# Designing a minibinder against a YbjN domain-containing protein

The binder covered a patch of helix, strand and loop on a YbjN domain-containing protein from Eubacteriales, where hydrophobic side chains lay among polar and charged ones.

Target sequence: MEKAMQERILSCMADVLNQNGFRAELLRQGEENPLMLRCENRAMGKVKKDVTIECCFIPIAMPSEETGLLQFFVTLFGSVPEMYAEQTKRACEYCNDFSALGSFGFFPDAGQIYLKHNTLLDSSVDFEKVITFVADNISLLVASVGRFIDGLATVGFTGMPLRAAIDQELFPRMG

The starting binder was a helical miniprotein of 80 residues that met this surface mainly through its fourth helix.

Starting sequence: MTPQELIEKIYEKAYDYYSDDPDFDPYNLTVEQARAVLDEEELEDLDDFLEEFGQENLELMFNIYLIIQEGDDDDRRRKN

Predicted structure:
Amino acid sequence: MEKAMQERILSCMADVLNQNGFRAELLRQGEENPLMLRCENRAMGKVKKDVTIECCFIPIAMPSEETGLLQFFVTLFGSVPEMYAEQTKRACEYCNDFSALGSFGFFPDAGQIYLKHNTLLDSSVDFEKVITFVADNISLLVASVGRFIDGLATVGFTGMPLRAAIDQELFPRMG
Amino acid sequence: MTPQELIEKIYEKAYDYYSDDPDFDPYNLTVEQARAVLDEEELEDLDDFLEEFGQENLELMFNIYLIIQEGDDDDRRRKN
Repeated sequence: MEKAMQERILSCMADVLNQNGFRAELLRQGEENPLMLRCENRAMGKVKKDVTIECCFIPIAMPSEETGLLQFFVTLFGSVPEMYAEQTKRACEYCNDFSALGSFGFFPDAGQIYLKHNTLLDSSVDFEKVITFVADNISLLVASVGRFIDGLATVGFTGMPLRAAIDQELFPRMG
Repeated sequence: MTPQELIEKIYEKAYDYYSDDPDFDPYNLTVEQARAVLDEEELEDLDDFLEEFGQENLELMFNIYLIIQEGDDDDRRRKN
């Protein structure tokens, strides 16, 4: 997908998100960042955590010139204490048994809990359909964050064992 | 004293101290509000935790305390 089309998609999404209660900005390619859409969803969950969503096209060879690979990278928390890192990683893995879209993960060096999703876009279809598809992906990711954010916060910042958090219905139960 | 033990004391004292304050929101308890209800020894522990976790994470831990309490209250109601 040509860079001009990538920019057009992300710029339009920034406008759509700003009209729908998000705080969104387009970051043009510079020395410290790729072309990127950054947006924030405020006060998620009972924990009232502001969550950052970053969208950028992955720069790999695509099967056609109209195809782009769009990554959505959602940061839920940073600075999870090292003493809770192992159980936090297991909690992310547990969420993935229930996740319909994207995968939860944990970067131990930064103590970062994230949700990552990649999707193919086809710029040969009507532009408005491309925009609706991207918006739908964001809506589903926001819903997934809302489902798990309180449980992940509890396991990450209080040391409550994952099993205890499941018993308190902070996570879905298996079975 | 653990962070969870100090936070429990903060809420016990805050509910009493702010009982007549219509602007008090326990789901938005701030470090400043916590300082107002603590004694000198408890303030030293709070300052240690503030250095360790930072203000944003410590205030996040306040909200987590309420989430856990709501779970415990629901369990007691089901057993009764």

All structures, and every verdict on whether binding rose, fell or held steady, came from computation rather than measurement. Each design was made from the running best and compared with it.

## 1. N63I/I64D/G71L

All three substitutions lay in the binder's helix 4. N63 had hydrogen-bonded to the backbone of target V47, I64 had rested against target A153, T154 and T158, and G71 had grazed target Q168.

The predicted effect was negative. The binder could not be placed reliably. Burying an aspartate at position 64 was a plausible cost, though inseparable from the other changes.

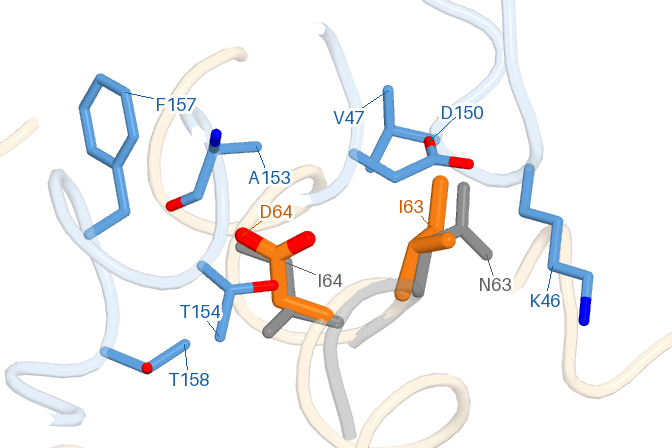
I64D and N63I are shown near target V47, A153, T154 and T158, with old side chains gray, new ones orange and target residues blue. Throughout, dashed lines are the polar contacts of just the one model drawn; the text counts only contacts that most of the models share.

## 2. N63H/I64V/R78E

This design changed binder N63 and I64 along with R78, a helix 4 residue that had formed a salt bridge with target E169.

Computed binding went down, and the bound arrangement was uncertain. Glutamate at position 78 may have repelled target E169, but either accompanying substitution could also have mattered.

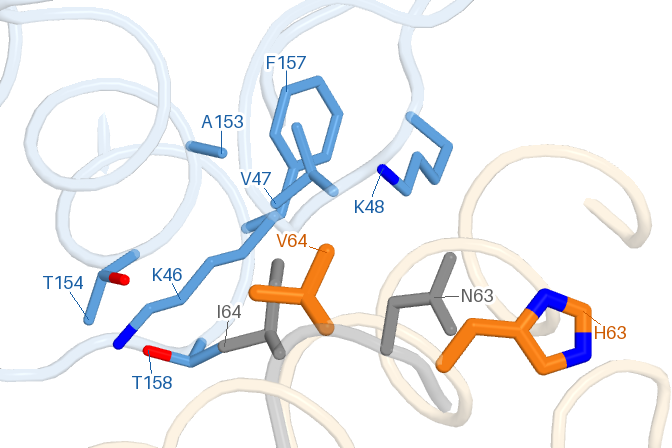
I64V and N63H appear with target V47, A153, T154 and T158.

## 3. N63E

Binder N63, the hydrogen-bond partner of the target's V47 backbone, became glutamate.

The predicted effect was negative, and no dependable model of the complex emerged. Glutamate is longer than asparagine, charged and normally unable to donate a hydrogen bond, so it probably fitted poorly against that loop.

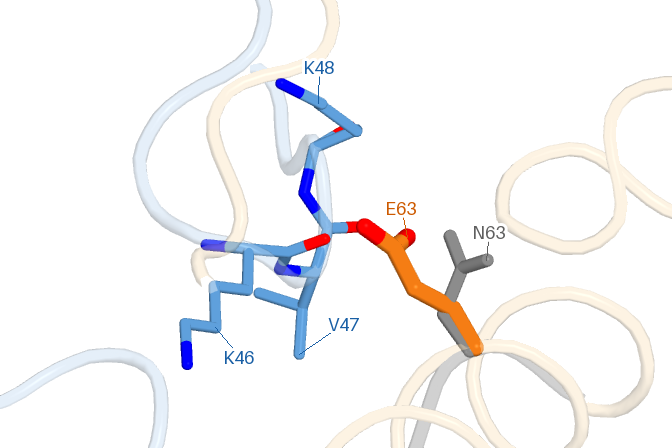
N63E is laid onto the earlier design's pose beside target K46, V47 and K48.

## 4. I68T

Threonine replaced binder I68, which had lain against target T154 and M160 from helix 4.

Computed binding stayed about level, and the starting design remained the running best. The variant's placement was uncertain, so contacts could not explain why a smaller, more polar residue was tolerated.

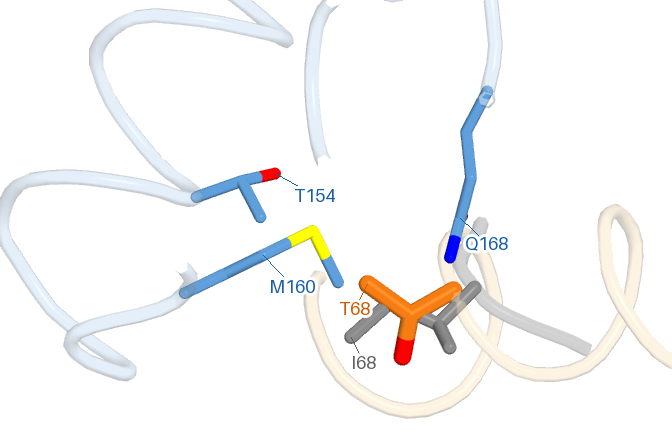
I68T is shown with target T154, M160 and Q168.

## 5. I64L/D75K

In helix 4, binder I64 had contacted target A153, T154 and T158, while D75 had no stable partner.

Computed binding went up, making this the running best. L64 kept those contacts and added target V47, and K75 brushed target D167. Leucine's different branching may have eased packing, or lysine may have suited the acidic neighborhood better than aspartate.

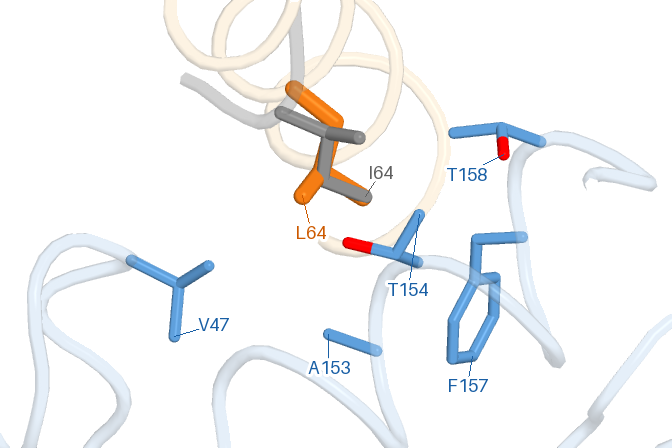
I64L is shown among target V47, A153, T154, F157 and T158.

## 6. N57T

Binder N57, early in helix 4, became threonine. In the running best it had hydrogen-bonded to the backbone of target G78 and leaned on target F157.

This had a negative predicted effect and left the binder's position unresolved. The shorter threonine may have been unable to reach the target backbone in this version of the interface.

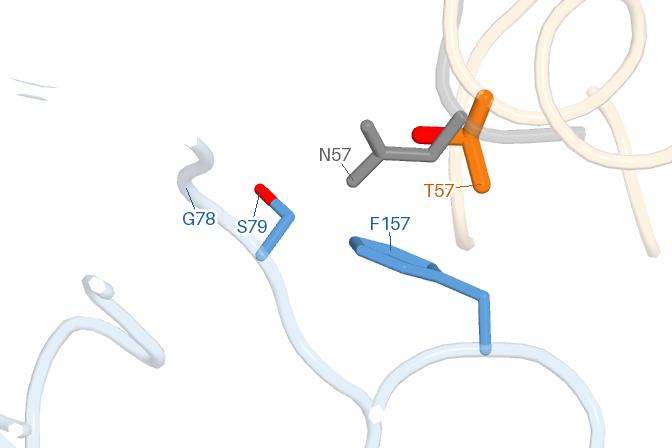
N57T appears beside target G78, S79 and F157.

## 7. L64A

Alanine replaced binder L64, which had touched target V47, A153, T154 and T158.

Computed binding went up sharply, and the design became the running best. A64 touched only target T154, but binder Y27 now met target K46, and binder N63 gained packing and a backbone hydrogen bond with target V47. Binder Q4 lost its contact with target T158, as did binder I67 with target V47. A small side chain probably let helix 4 settle into a better position for its neighbors.

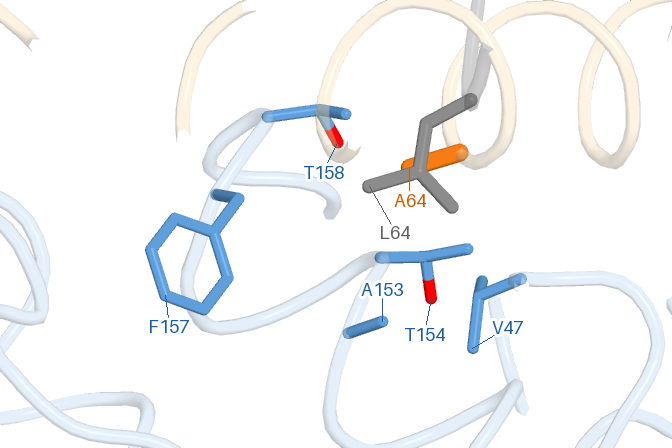
L64A is shown facing target V47, A153, T154, F157 and T158.

## 8. A64I

Binder A64, in contact with target T154, returned to the original isoleucine.

The predicted effect was strongly negative. I64 reached target A153, T154 and T158, yet binder Y27 and M61 parted from target K46 and F157 respectively, and binder N57 lost its hydrogen bond to the backbone of target S79. Extra bulk here apparently added local contacts at the expense of the wider interface.

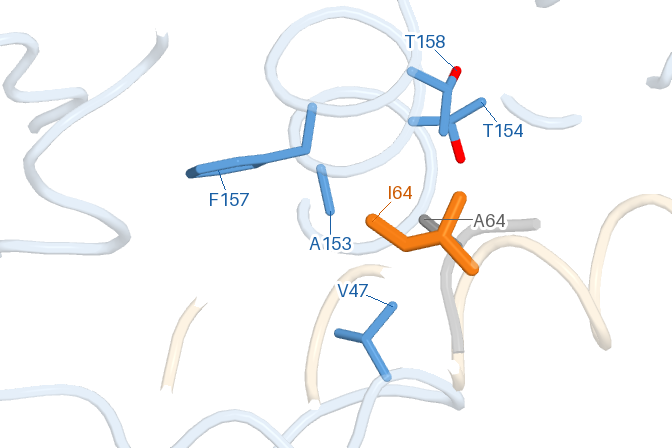
A64I is drawn with target V47, A153, T154, F157 and T158.

## 9. A36K/A64I/K75D

Binder A36, in helix 2, had made no lasting contact with the target. A64 had met target T154, and K75 had skimmed target D167 and Q168.

Computed binding went down steeply, with no trustworthy bound structure. A64I alone had already produced a large drop and could explain this one, leaving the roles of A36K and K75D unknown.

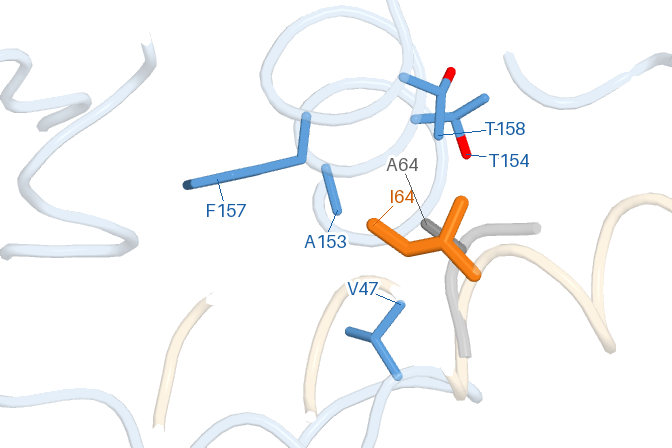
A64I is seen near target V47, A153, T154, F157 and T158.

## 10. Y27I

Isoleucine replaced Y27, a binder loop residue that had rested on target K46.

The result was a large negative predicted effect. I27 scarcely reached K46. Binder I67 gained contact with target V47, but binder N63 lost its packing there and binder Y65 left target T158. The long, flat tyrosine likely supported the lysine side chain in a way that isoleucine could not.

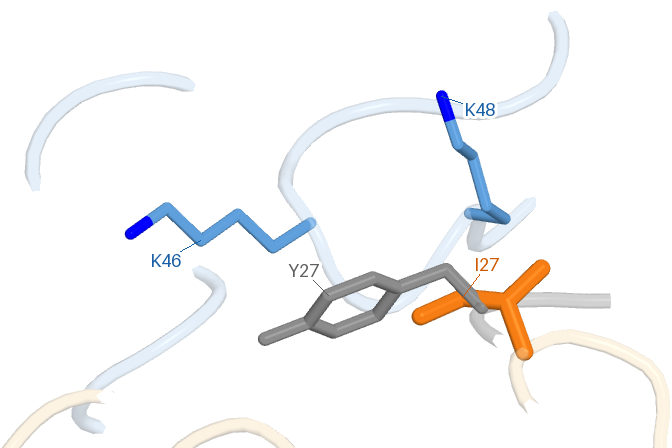
Y27I is shown beside target K46 and K48.

## 11. M61I

Binder M61, which had pressed against target F157 from helix 4, became isoleucine.

Computed binding went down. I61 still touched F157, but binder N57 lost both its contact with that ring and its hydrogen bond to the backbone of target S79. Isoleucine branches close to the backbone and may have disturbed an arrangement that flexible methionine allowed.

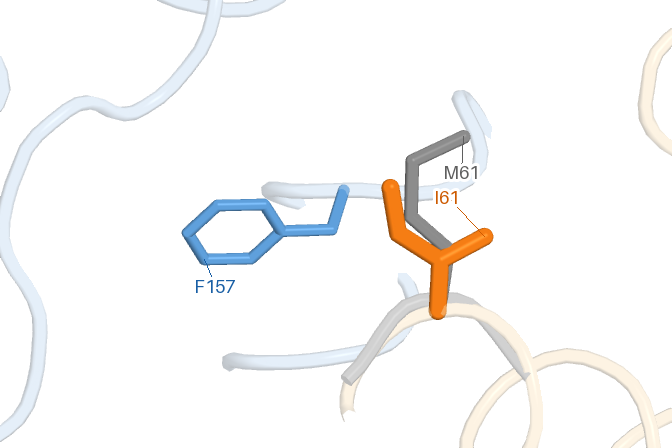
M61I appears next to target F157.

## 12. G71A

A methyl group was added at binder G71, which had made only glancing contact with target Q168.

The predicted effect was positive, and G71A joined the running best. A71 nestled against target L170. Binder Y27 gained contact with target K48, and binder N57 added a hydrogen bond to target S79. Binder L60 traded target V47 for K49, while binder I67 left target L170. Alanine probably filled a small gap, and it also favors helix formation more than glycine does.

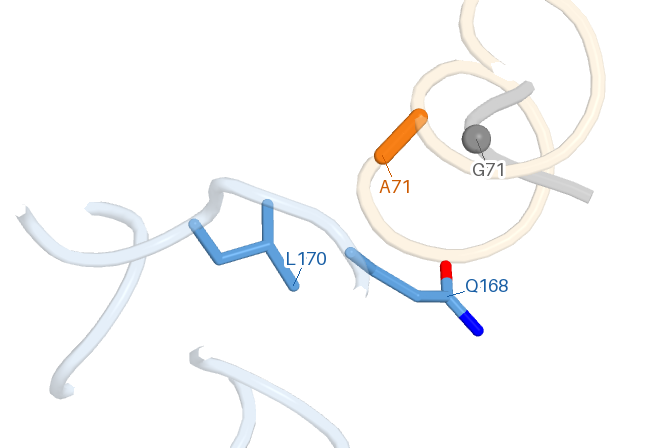
G71A is shown with target Q168 and L170.

## 13. K9R/I67V

Binder K9, in helix 1, had no consistent target partner, whereas I67 in helix 4 had spanned target K46, V47, D150 and T154.

Computed binding went down. R9 stayed unengaged, and V67 kept only K46 and T154. Binder N57 lost a hydrogen bond to target S79, binder L60 moved from target K49 back to V47, and binder A64 picked up target A153. The shorter reach of valine seemed the likelier cause, although it was not tested alone.

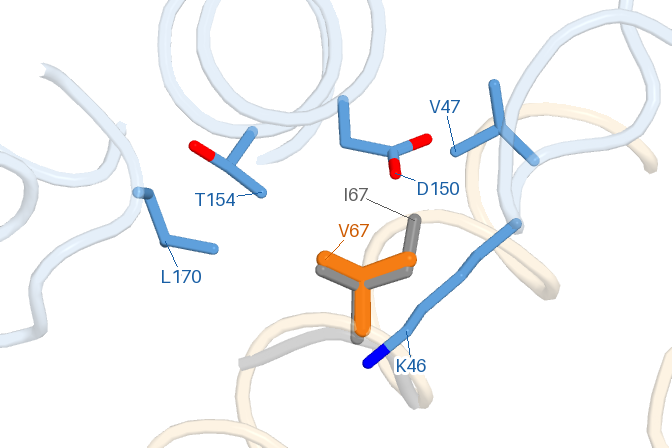
I67V is drawn among target K46, V47, D150, T154 and L170.

## 14. E12D/N57T/N63A

Binder E12, in helix 1, had not steadily engaged the target. N57 had hydrogen-bonded to target S79 and touched target F157, while N63 had lain against target V47 and bonded to its backbone.

The predicted effect was roughly neutral, so the running best was unchanged. D12 found no partner, T57 kept a hydrogen bond to S79 while touching target P81 and F157, and A63 still met V47. At target T158, binder Q4 gained contact and Y65 lost it, and binder Y27 left target K48. Since N57T alone had been unfavorable, either the newer background accommodated it or another substitution offset it.

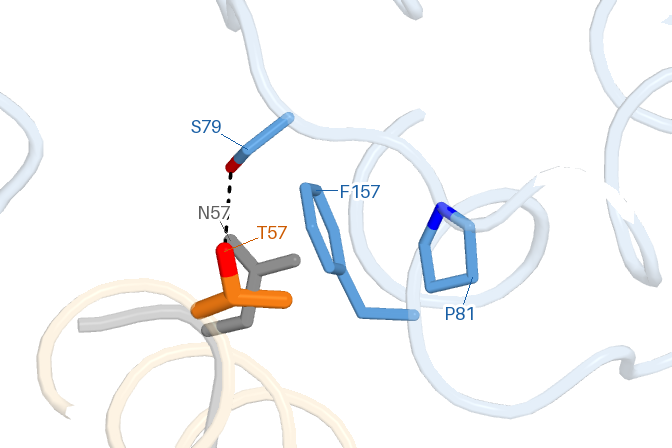
N57T is shown near target S79, P81 and F157.

## 15. L58V/N63A/D72R

Within helix 4, binder L58 had no persistent target contact, N63 had packed and hydrogen-bonded at target V47, and D72 had just reached target Q168.

Computed binding went up, and all three substitutions were kept. V58 remained unengaged, A63 packed against V47 without the hydrogen bond, and R72 lay along Q168. The longer arginine may have helped near the target's acidic residues, but no substitution was isolated. The gain came even though binder K75 approached the like-charged target R173, binder L60 left target K49, and binder E70 lost its salt bridge with target K46.

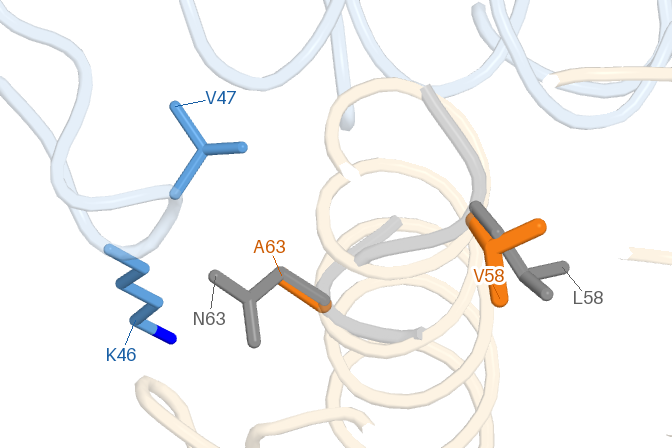
N63A and L58V are shown with target K46 and V47.

## The overall best

Design 15 was the overall best, carrying L58V/N63A/I64A/G71A/D72R/D75K relative to the start. Its predicted binding was far better than the starting design's, and its interface was modelled with confidence.

Final sequence: MTPQELIEKIYEKAYDYYSDDPDFDPYNLTVEQARAVLDEEELEDLDDFLEEFGQENVELMFAAYLIIQEARDDKRRRKN

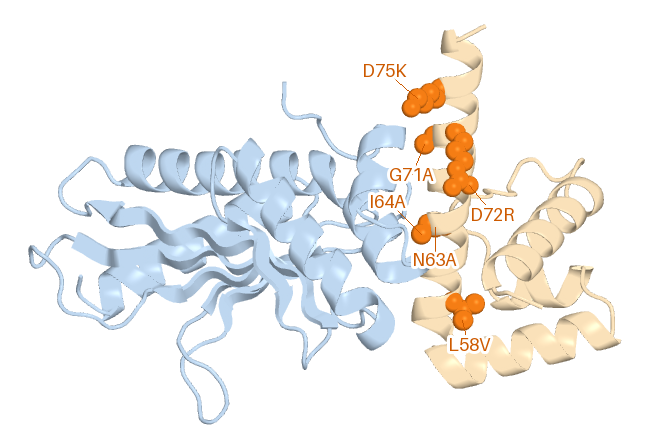
The whole final complex is shown with the target pale blue, the binder pale orange and side chains that differ from the start as orange spheres.

## What this target wants from a binder

The predictions favored a largely hydrophobic face on helix 4. Binder L60 and M61 covered target F157, I67 reached across target K46, V47, D150 and T154, and Y65 and I68 met target T158. Aromatic residues flanked this face, with binder F53 on target P81 and M83 and binder Y27 on target K46.

Between the larger side chains, the predictions favored alanine, most clearly at binder position 64, opposite target T154, and also at 71, opposite target L170. Position 63 accommodated asparagine or, alongside other substitutions, alanine. Toward the edges, binder N57 hydrogen-bonded to target S79, and binder R72, K75 and R78 met target Q168, D167 and E169 respectively, though these charges were never tested singly.

The predictions argued against bulk at binder position 64, glutamate at 63 and isoleucine at 27 or 61, and less firmly against shortening N57 or I67. How a side chain let the whole interface fit appeared to matter more than how much it touched by itself.